Scientist: The target is a Clostridium endodeoxyribonuclease of the RusA family: MIVTVEGEIVGKQRPRVCRHGTFTPKKTKDYEQLIRNNYMAQDGTFFEKGIPVQVNIKAFKRPPKSTTKKNLKLIEQGLFPWTKKIDIDNCIKSVLDALNNVAYADDGQVIKVKASKEYTLQEERIEFEVKEVKLG

The starting nanobody, numbered sequentially along its chain, is: DVQLVESGGGLVQAGGSLRLSCAASGFTFSDEMMYWGRQAPGKGREWVSGIGDGGINPAYASSVKGRFTISRDNAKNTLYLQMNNLKPEDTALYYCAKILGPGERRDGPLGILYWGQGTQVTVSS

Folding the sequences together gives this model.
Amino acid sequence: MIVTVEGEIVGKQRPRVCRHGTFTPKKTKDYEQLIRNNYMAQDGTFFEKGIPVQVNIKAFKRPPKSTTKKNLKLIEQGLFPWTKKIDIDNCIKSVLDALNNVAYADDGQVIKVKASKEYTLQEERIEFEVKEVKLG
Amino acid sequence: DVQLVESGGGLVQAGGSLRLSCAASGFTFSDEMMYWGRQAPGKGREWVSGIGDGGINPAYASSVKGRFTISRDNAKNTLYLQMNNLKPEDTALYYCAKILGPGERRDGPLGILYWGQGTQVTVSS
Repeated sequence: MIVTVEGEIVGKQRPRVCRHGTFTPKKTKDYEQLIRNNYMAQDGTFFEKGIPVQVNIKAFKRPPKSTTKKNLKLIEQGLFPWTKKIDIDNCIKSVLDALNNVAYADDGQVIKVKASKEYTLQEERIEFEVKEVKLG
Repeated sequence: DVQLVESGGGLVQAGGSLRLSCAASGFTFSDEMMYWGRQAPGKGREWVSGIGDGGINPAYASSVKGRFTISRDNAKNTLYLQMNNLKPEDTALYYCAKILGPGERRDGPLGILYWGQGTQVTVSS
């Protein structure tokens, strides 16, 4: 089932190393909890250890307020790509880390990822789906 | 040992309000996301609401959004559900929940949650 997480997209930041170990910034932790809440509300399936899964991810960001009318029309047509921050790998990491021990027992079960990011004139959101990979 | 003890249920007229409480022990409450679920007679258990460990980012099932408010008091290890404008379809056994530890999880919908024994909410027409 496709899960929708509305709101500002937060890419996974690299853990900060300090003299007492590493930690996850509060903004990253809060976004992961938001993803988990929406997963539980809209899907909630747990895939036991050993079950291979695929995670499909689409990130939708609103364009800057300064975006020209020409570029807004290109966005409507899917012809103006989102090539600025946030990086797609950080979006993927946010989703996969949030779902660890929620959708699957460990992220090693994720054997396939499909991901994209694009501008939208609709609500800023991330959409994702976790499904079993059938091999036979 | 993890314990979740719900209270505050009862009989209420449609349009009324109730506040549920969940007393938690046996784990570090302030480190855990917490949830409310319910089970109506003859139906499966459904997720109702969830809240982050700092009391942030509450989420609600569409059937209760705008009527129910989840909150927590980490100093008292207590989770709350304020239920307003209650309807007969809200009649159910209400449970608080947390995610199970590694190795305790079960297959299927909501199988990752540890549930309390629940408190009964009955809404009459």

Colleague: All structures and binding effects here are model predictions, so experiments might show something different.

Scientist: Does D53→W in the binder leave binding intact?

Colleague: No, it is predicted to impair binding. In CDR2, D53 forms a salt bridge with target K29, and both packs against and hydrogen-bonds to target Q33. Tryptophan gives no reliable pose, plausibly because a bulky neutral ring cannot replace those polar contacts.

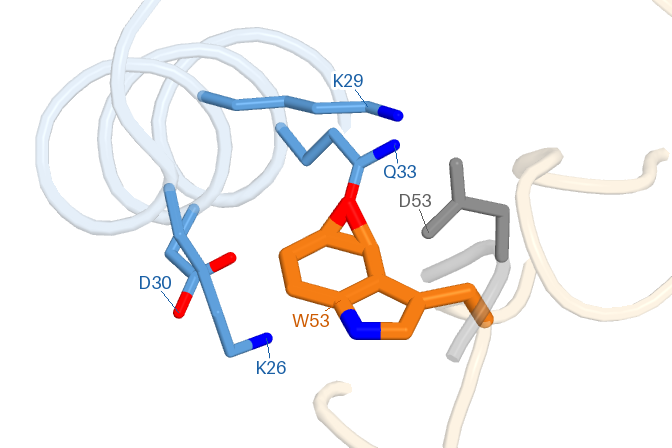
D53→W beside target K26, K29, D30 and Q33, with the old side chain gray, the new one orange and target residues blue. Dashes in these pictures mark polar contacts in a single prediction; a bond that most other predictions lack is treated as absent in the text.

Scientist: Tell me plainly whether Y35→F helps or harms binding.

Colleague: It helps greatly in the predictions. This CDR1 tyrosine rests against target M40, whereas phenylalanine only grazes target N37 and M40. Binder D107 also loses its unfavorable proximity to target E48. Removing the hydroxyl may spare the cost of burying a polar group, though the contacts hardly explain so large a gain. F35 is carried forward.

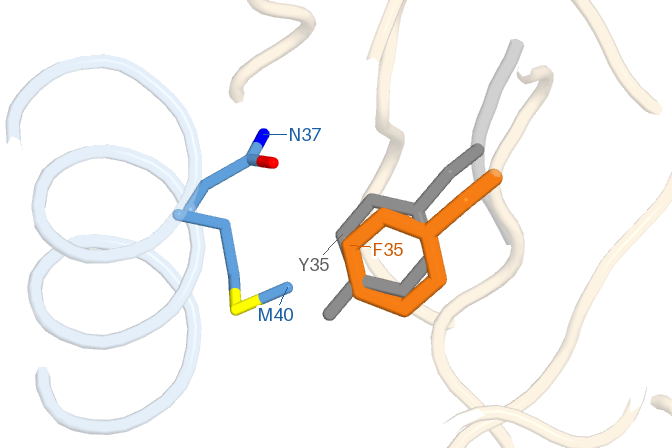
Y35→F with target N37 and M40.

Scientist: Is binding gained or reduced with M33→S?

Colleague: Sharply reduced, by prediction. M33 in CDR1 lies against Q33, R36 and N37 on a target helix. With serine, the binder cannot be placed confidently. It is probably too short to cover that surface.

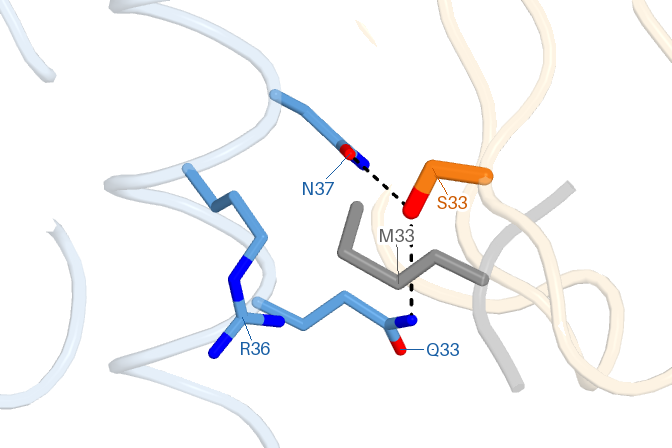
M33→S with target Q33, R36 and N37.

Scientist: Does G54→S do anything to binding at all?

Colleague: Yes, it strengthens predicted binding. This CDR2 glycine has no steady target contact, while serine brushes target K26 and D30. Elsewhere, binder R105 replaces R106 against target F46, and binder D107 again approaches target E48. Serine may steady the loop, but such light contacts leave the cause uncertain. The best design so far now carries Y35→F + G54→S.

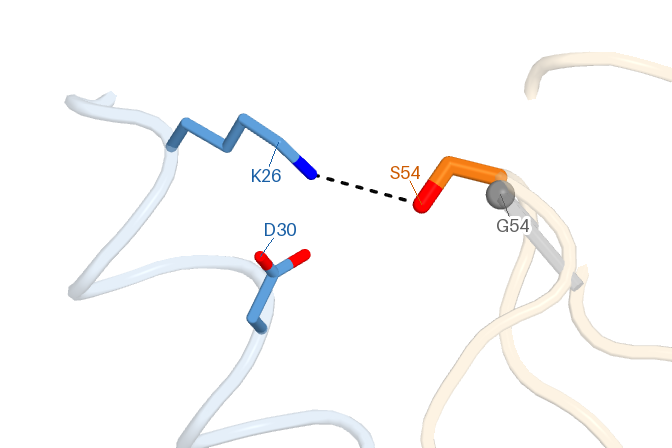
G54→S with target K26 and D30.

Scientist: M33→Y would impair recognition of the target. True?

Colleague: True, modelled recognition suffers badly. Methionine's packing against target Q33, R36 and N37 gives way to an uncertain pose. Since serine also does poorly, the site seems to need methionine's particular length and flexibility, which a rigid ring lacks.

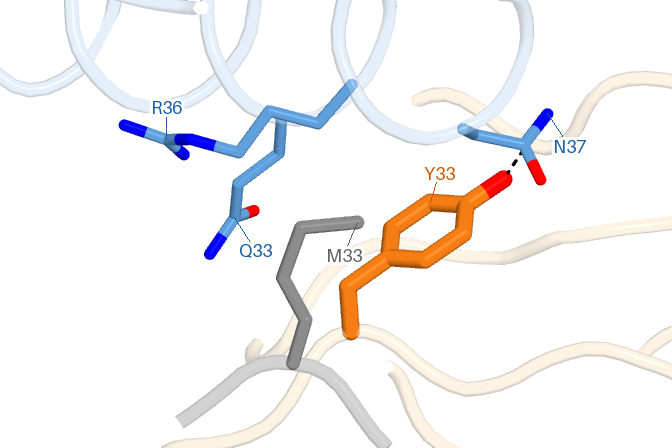
M33→Y with target Q33, R36 and N37.

Scientist: If G50→L were the only difference from the best design so far, would binding remain the same?

Colleague: No, it is expected to fall steeply. G50 in CDR2 hydrogen-bonds through its backbone to target N37, and the leucine candidate has no dependable pose. Such a close backbone approach probably leaves little room for a side chain.

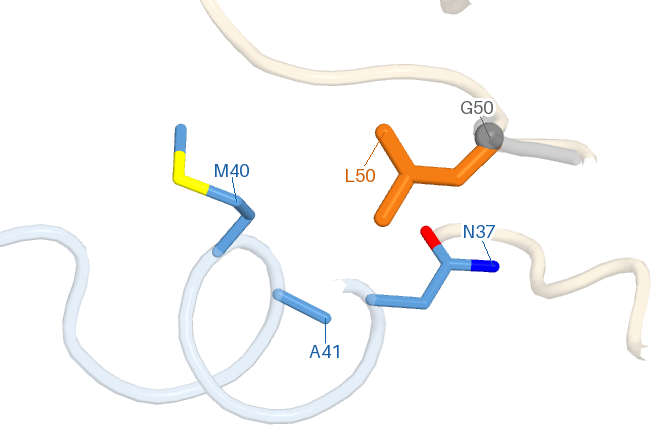
G50→L laid onto the earlier design's pose, with target N37, M40 and A41.

Scientist: Does P102→Y leave binding intact?

Colleague: Yes, predicted binding is essentially untouched. The CDR3 proline skims target N101, while tyrosine leans on target A105. The position seems to have room for a ring, but the new contact brings no clear advantage, so proline stays.

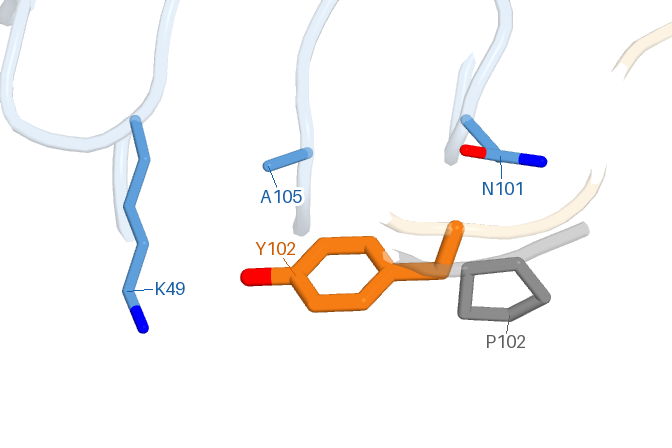
P102→Y with target K49, N101 and A105.

Scientist: Tell me plainly whether M33→S helps or harms, now that the binder has S54.

Colleague: It harms predicted binding severely. Methionine still covers target Q33, R36 and N37 in the best design so far, and serine again leaves the pose unresolved. S54 apparently cannot make up for that packing.

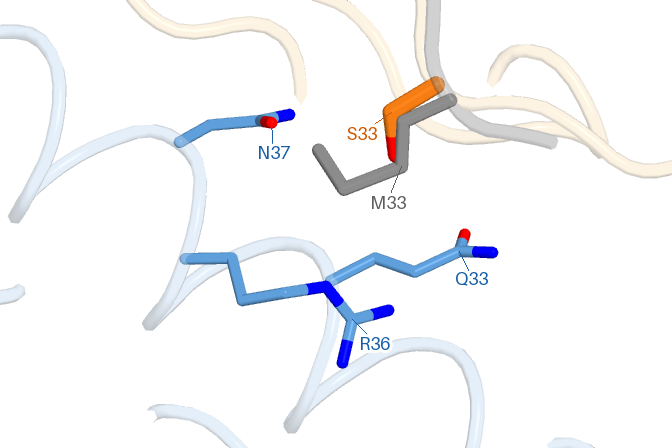
M33→S beside target Q33, R36 and N37.

Scientist: Is binding gained or reduced with I112→R?

Colleague: Neither; it is computed to be about the same. I112 in CDR3 sits against the hydrophobic target residues M40, F46 and V102. Arginine keeps F46, reaches target N101 and A105, and forms hydrogen bonds with N101, including a backbone-to-backbone bond.

Binder I99 also settles against target V102, and binder D107 moves clear of target E48. However, binder N57 loses its hydrogen bond to target D30, and binder R105 leaves target F46. The gains and losses seem to cancel, and isoleucine stays.

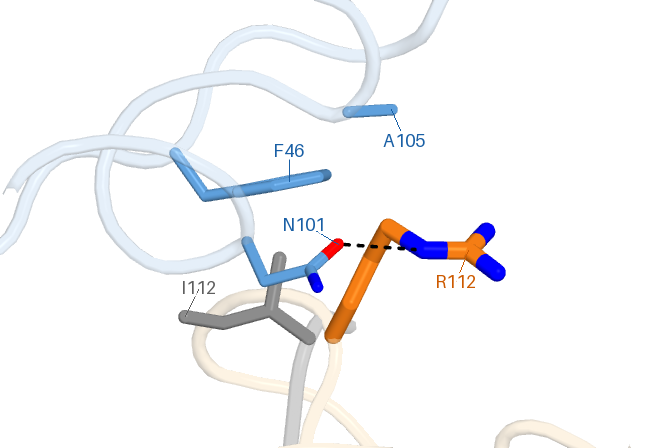
I112→R with target F46, N101 and A105, the old binder laid onto the new pose.

Scientist: Does I99→Y do anything to binding at all?

Colleague: Yes, it is predicted to strengthen it. This CDR3 isoleucine only just reaches target N101 and V102, whereas tyrosine packs against V102. Binder L113 loses its packing on target M40, but the like charges of binder D107 and target E48 also separate. The ring's longer reach plausibly fills the space better. Y99 joins F35 and S54 in the best design so far.

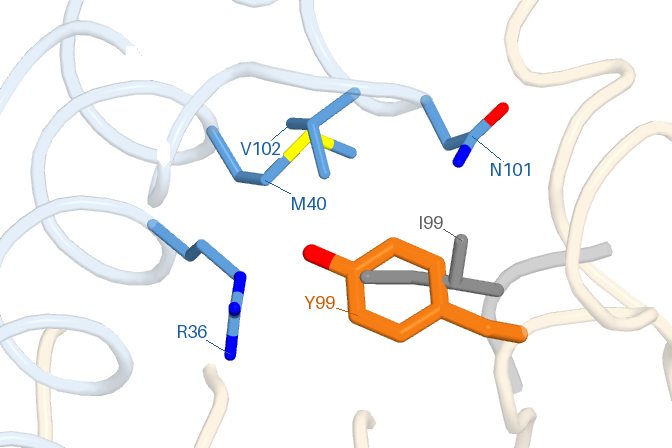
I99→Y with target R36, M40, N101 and V102.

Scientist: N57→M would impair recognition. True?

Colleague: True, according to the predictions. N57 in CDR2 hydrogen-bonds to the backbone of target D30, packs against target L34, and makes a backbone hydrogen bond to target N37. Methionine preserves the L34 and N37 contacts but merely rests against D30. Its side chain cannot donate a hydrogen bond as the amide does, which likely accounts for the loss.

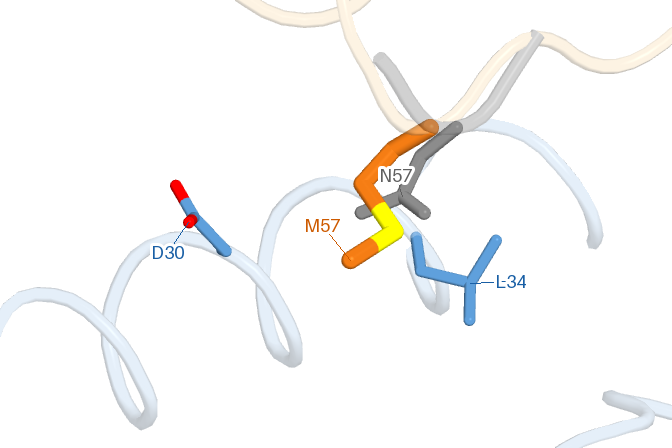
N57→M with target D30 and L34.

Scientist: If Y99→N were the only difference from the best design so far, would binding remain the same?

Colleague: No, modelled binding decreases. Tyrosine lies against target V102, while the shorter, polar asparagine holds no steady contact. Together with the isoleucine result, this suggests that the position rewards reach and a broad nonpolar face.

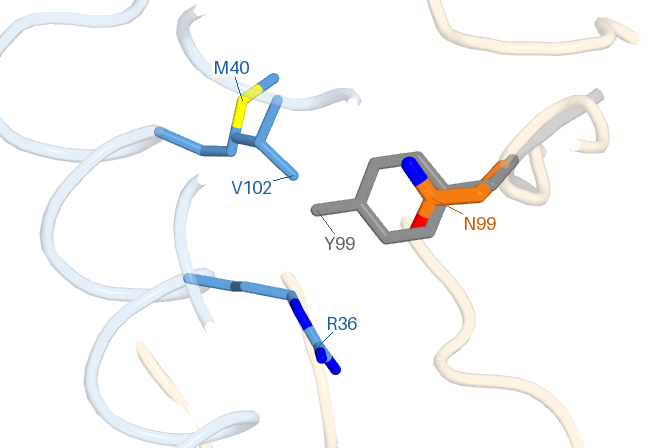
Y99→N with target R36, M40 and V102.

Scientist: Does G52→Q leave binding intact?

Colleague: Yes, it is predicted to be essentially unchanged. This CDR2 glycine lightly touches target Q33 and N37. Glutamine packs against target Q33 and L34 and hydrogen-bonds to the target backbone at D30 and L34, while binder Y99 gains contact with target R36.

In exchange, target D30 loses its packing with binder I56 and its hydrogen bond from binder N57. Glutamine may simply take over its neighbors' work, and the mutation is not kept.

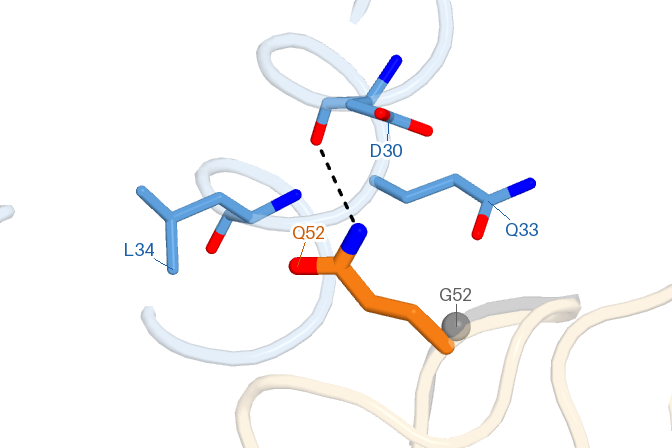
G52→Q with target D30, Q33 and L34.

Scientist: Tell me plainly whether D53→L helps or harms.

Colleague: It does great harm to computed binding. Although aspartate sits near the like charge of target D30, it pairs with target K29 and hydrogen-bonds to target Q33. Leucine's side chain can do neither, and no trustworthy pose emerges. Since leucine is much smaller than tryptophan, lost charge and polarity explain the two results better than bulk alone.

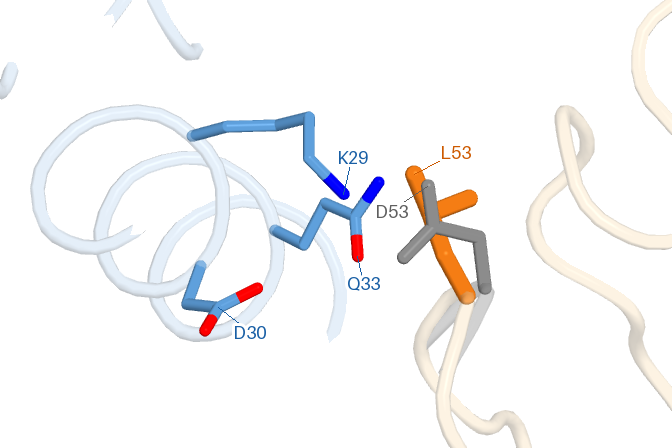
D53→L laid onto the earlier design's pose, with target K29, D30 and Q33.

Scientist: Is binding gained or reduced with G50→I?

Colleague: Greatly reduced, in the model. Glycine's backbone bonds to target N37, whereas the isoleucine candidate finds no convincing placement. As with leucine, the added bulk probably holds the target helix away.

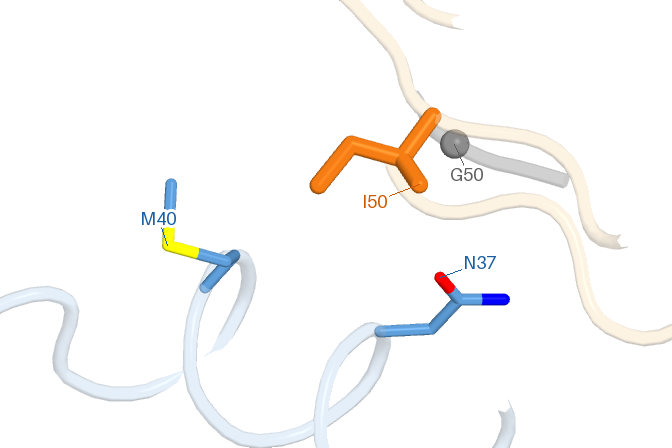
G50→I with target N37 and M40.

Scientist: With Y99 in the binder, does M33→S do anything to binding?

Colleague: Yes, it weakens predicted binding, though less drastically than before. Serine only grazes target Q33, where methionine covers Q33, R36 and N37. Binder G50 also loses its backbone bond to target N37, and binder D53 loses its backbone bond and packing with target Q33. Methionine thus appears to help seat CDR2 as well.

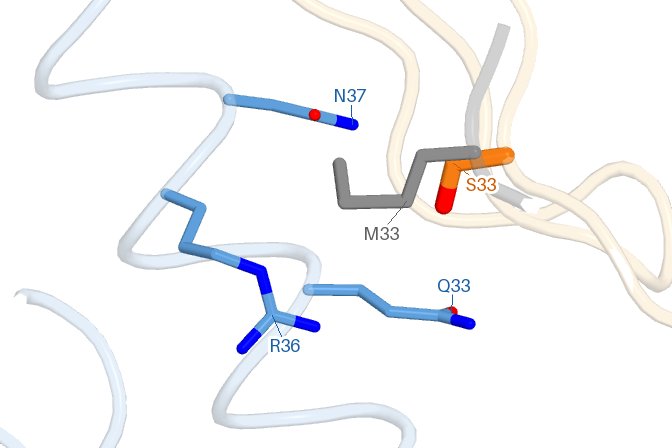
M33→S near target Q33, R36 and N37.

Scientist: L113→G would impair recognition. True?

Colleague: True, recognition is expected to suffer. This CDR3 leucine only brushes target M40, and glycine makes no lasting contact. Binder Y99 gains packing on M40, but binder M33 loses target N37, and binder R105 and I112 both lose target F46. Leucine may support a loop shape that flexible glycine loosens, and L113 stays.

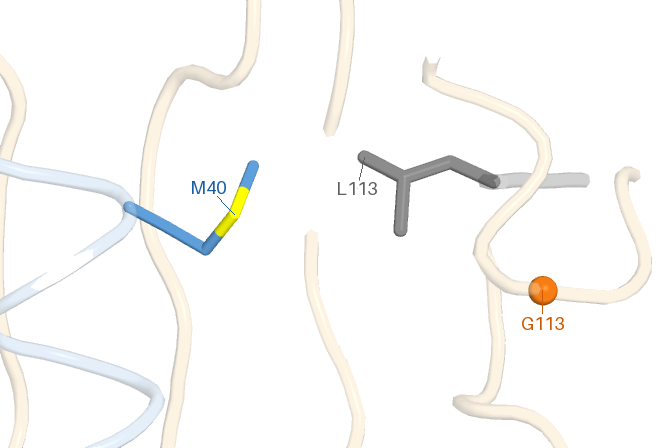
L113→G with target M40.

Scientist: Which candidate ranks best overall?

Colleague: The one carrying Y35→F + G54→S + I99→Y. Its predicted binding is far better than the starting design's, and its interface is modelled with confidence: DVQLVESGGGLVQAGGSLRLSCAASGFTFSDEMMFWGRQAPGKGREWVSGIGDSGINPAYASSVKGRFTISRDNAKNTLYLQMNNLKPEDTALYYCAKYLGPGERRDGPLGILYWGQGTQVTVSS

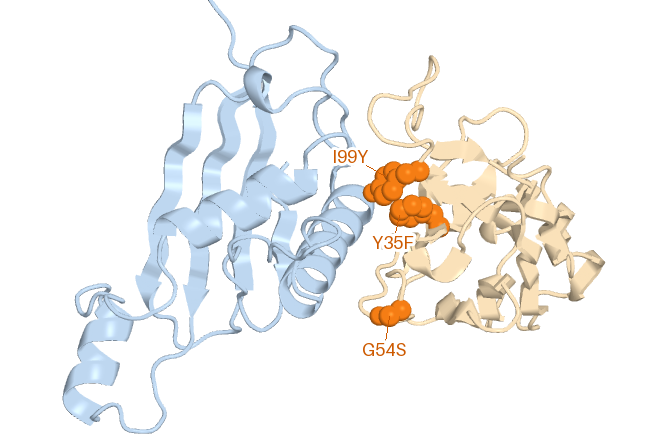
The whole complex, with the target pale blue, the binder pale orange and the side chains from Y35→F + G54→S + I99→Y as orange spheres.

Scientist: What does this target want from a binder?

Colleague: Along the target helix from K29 to A41, the predictions favor a close fit with specific polar partners. On the binder, that means flexible methionine at 33, glycine at 50 beside target N37, aspartate at 53 for target K29 and Q33, and asparagine at 57 for the backbone of target D30. Binder W47, I56 and A59 add packing, though no candidate varies them. Phenylalanine at 35 and serine at 54 are preferred despite their light contacts.

Around target M40, F46 and V102, the predictions favor packing from CDR3, with tyrosine at 99, R105 and I112 against the target, and leucine at 113 in apparent support. They disfavor bulk at binder position 50, serine or tyrosine at 33, hydrophobic replacements at 53 or 57, and small residues at 99 or 113. Positions 52, 102 and 112 tolerate the larger side chains tried, but their new contacts bring no clear predicted gain.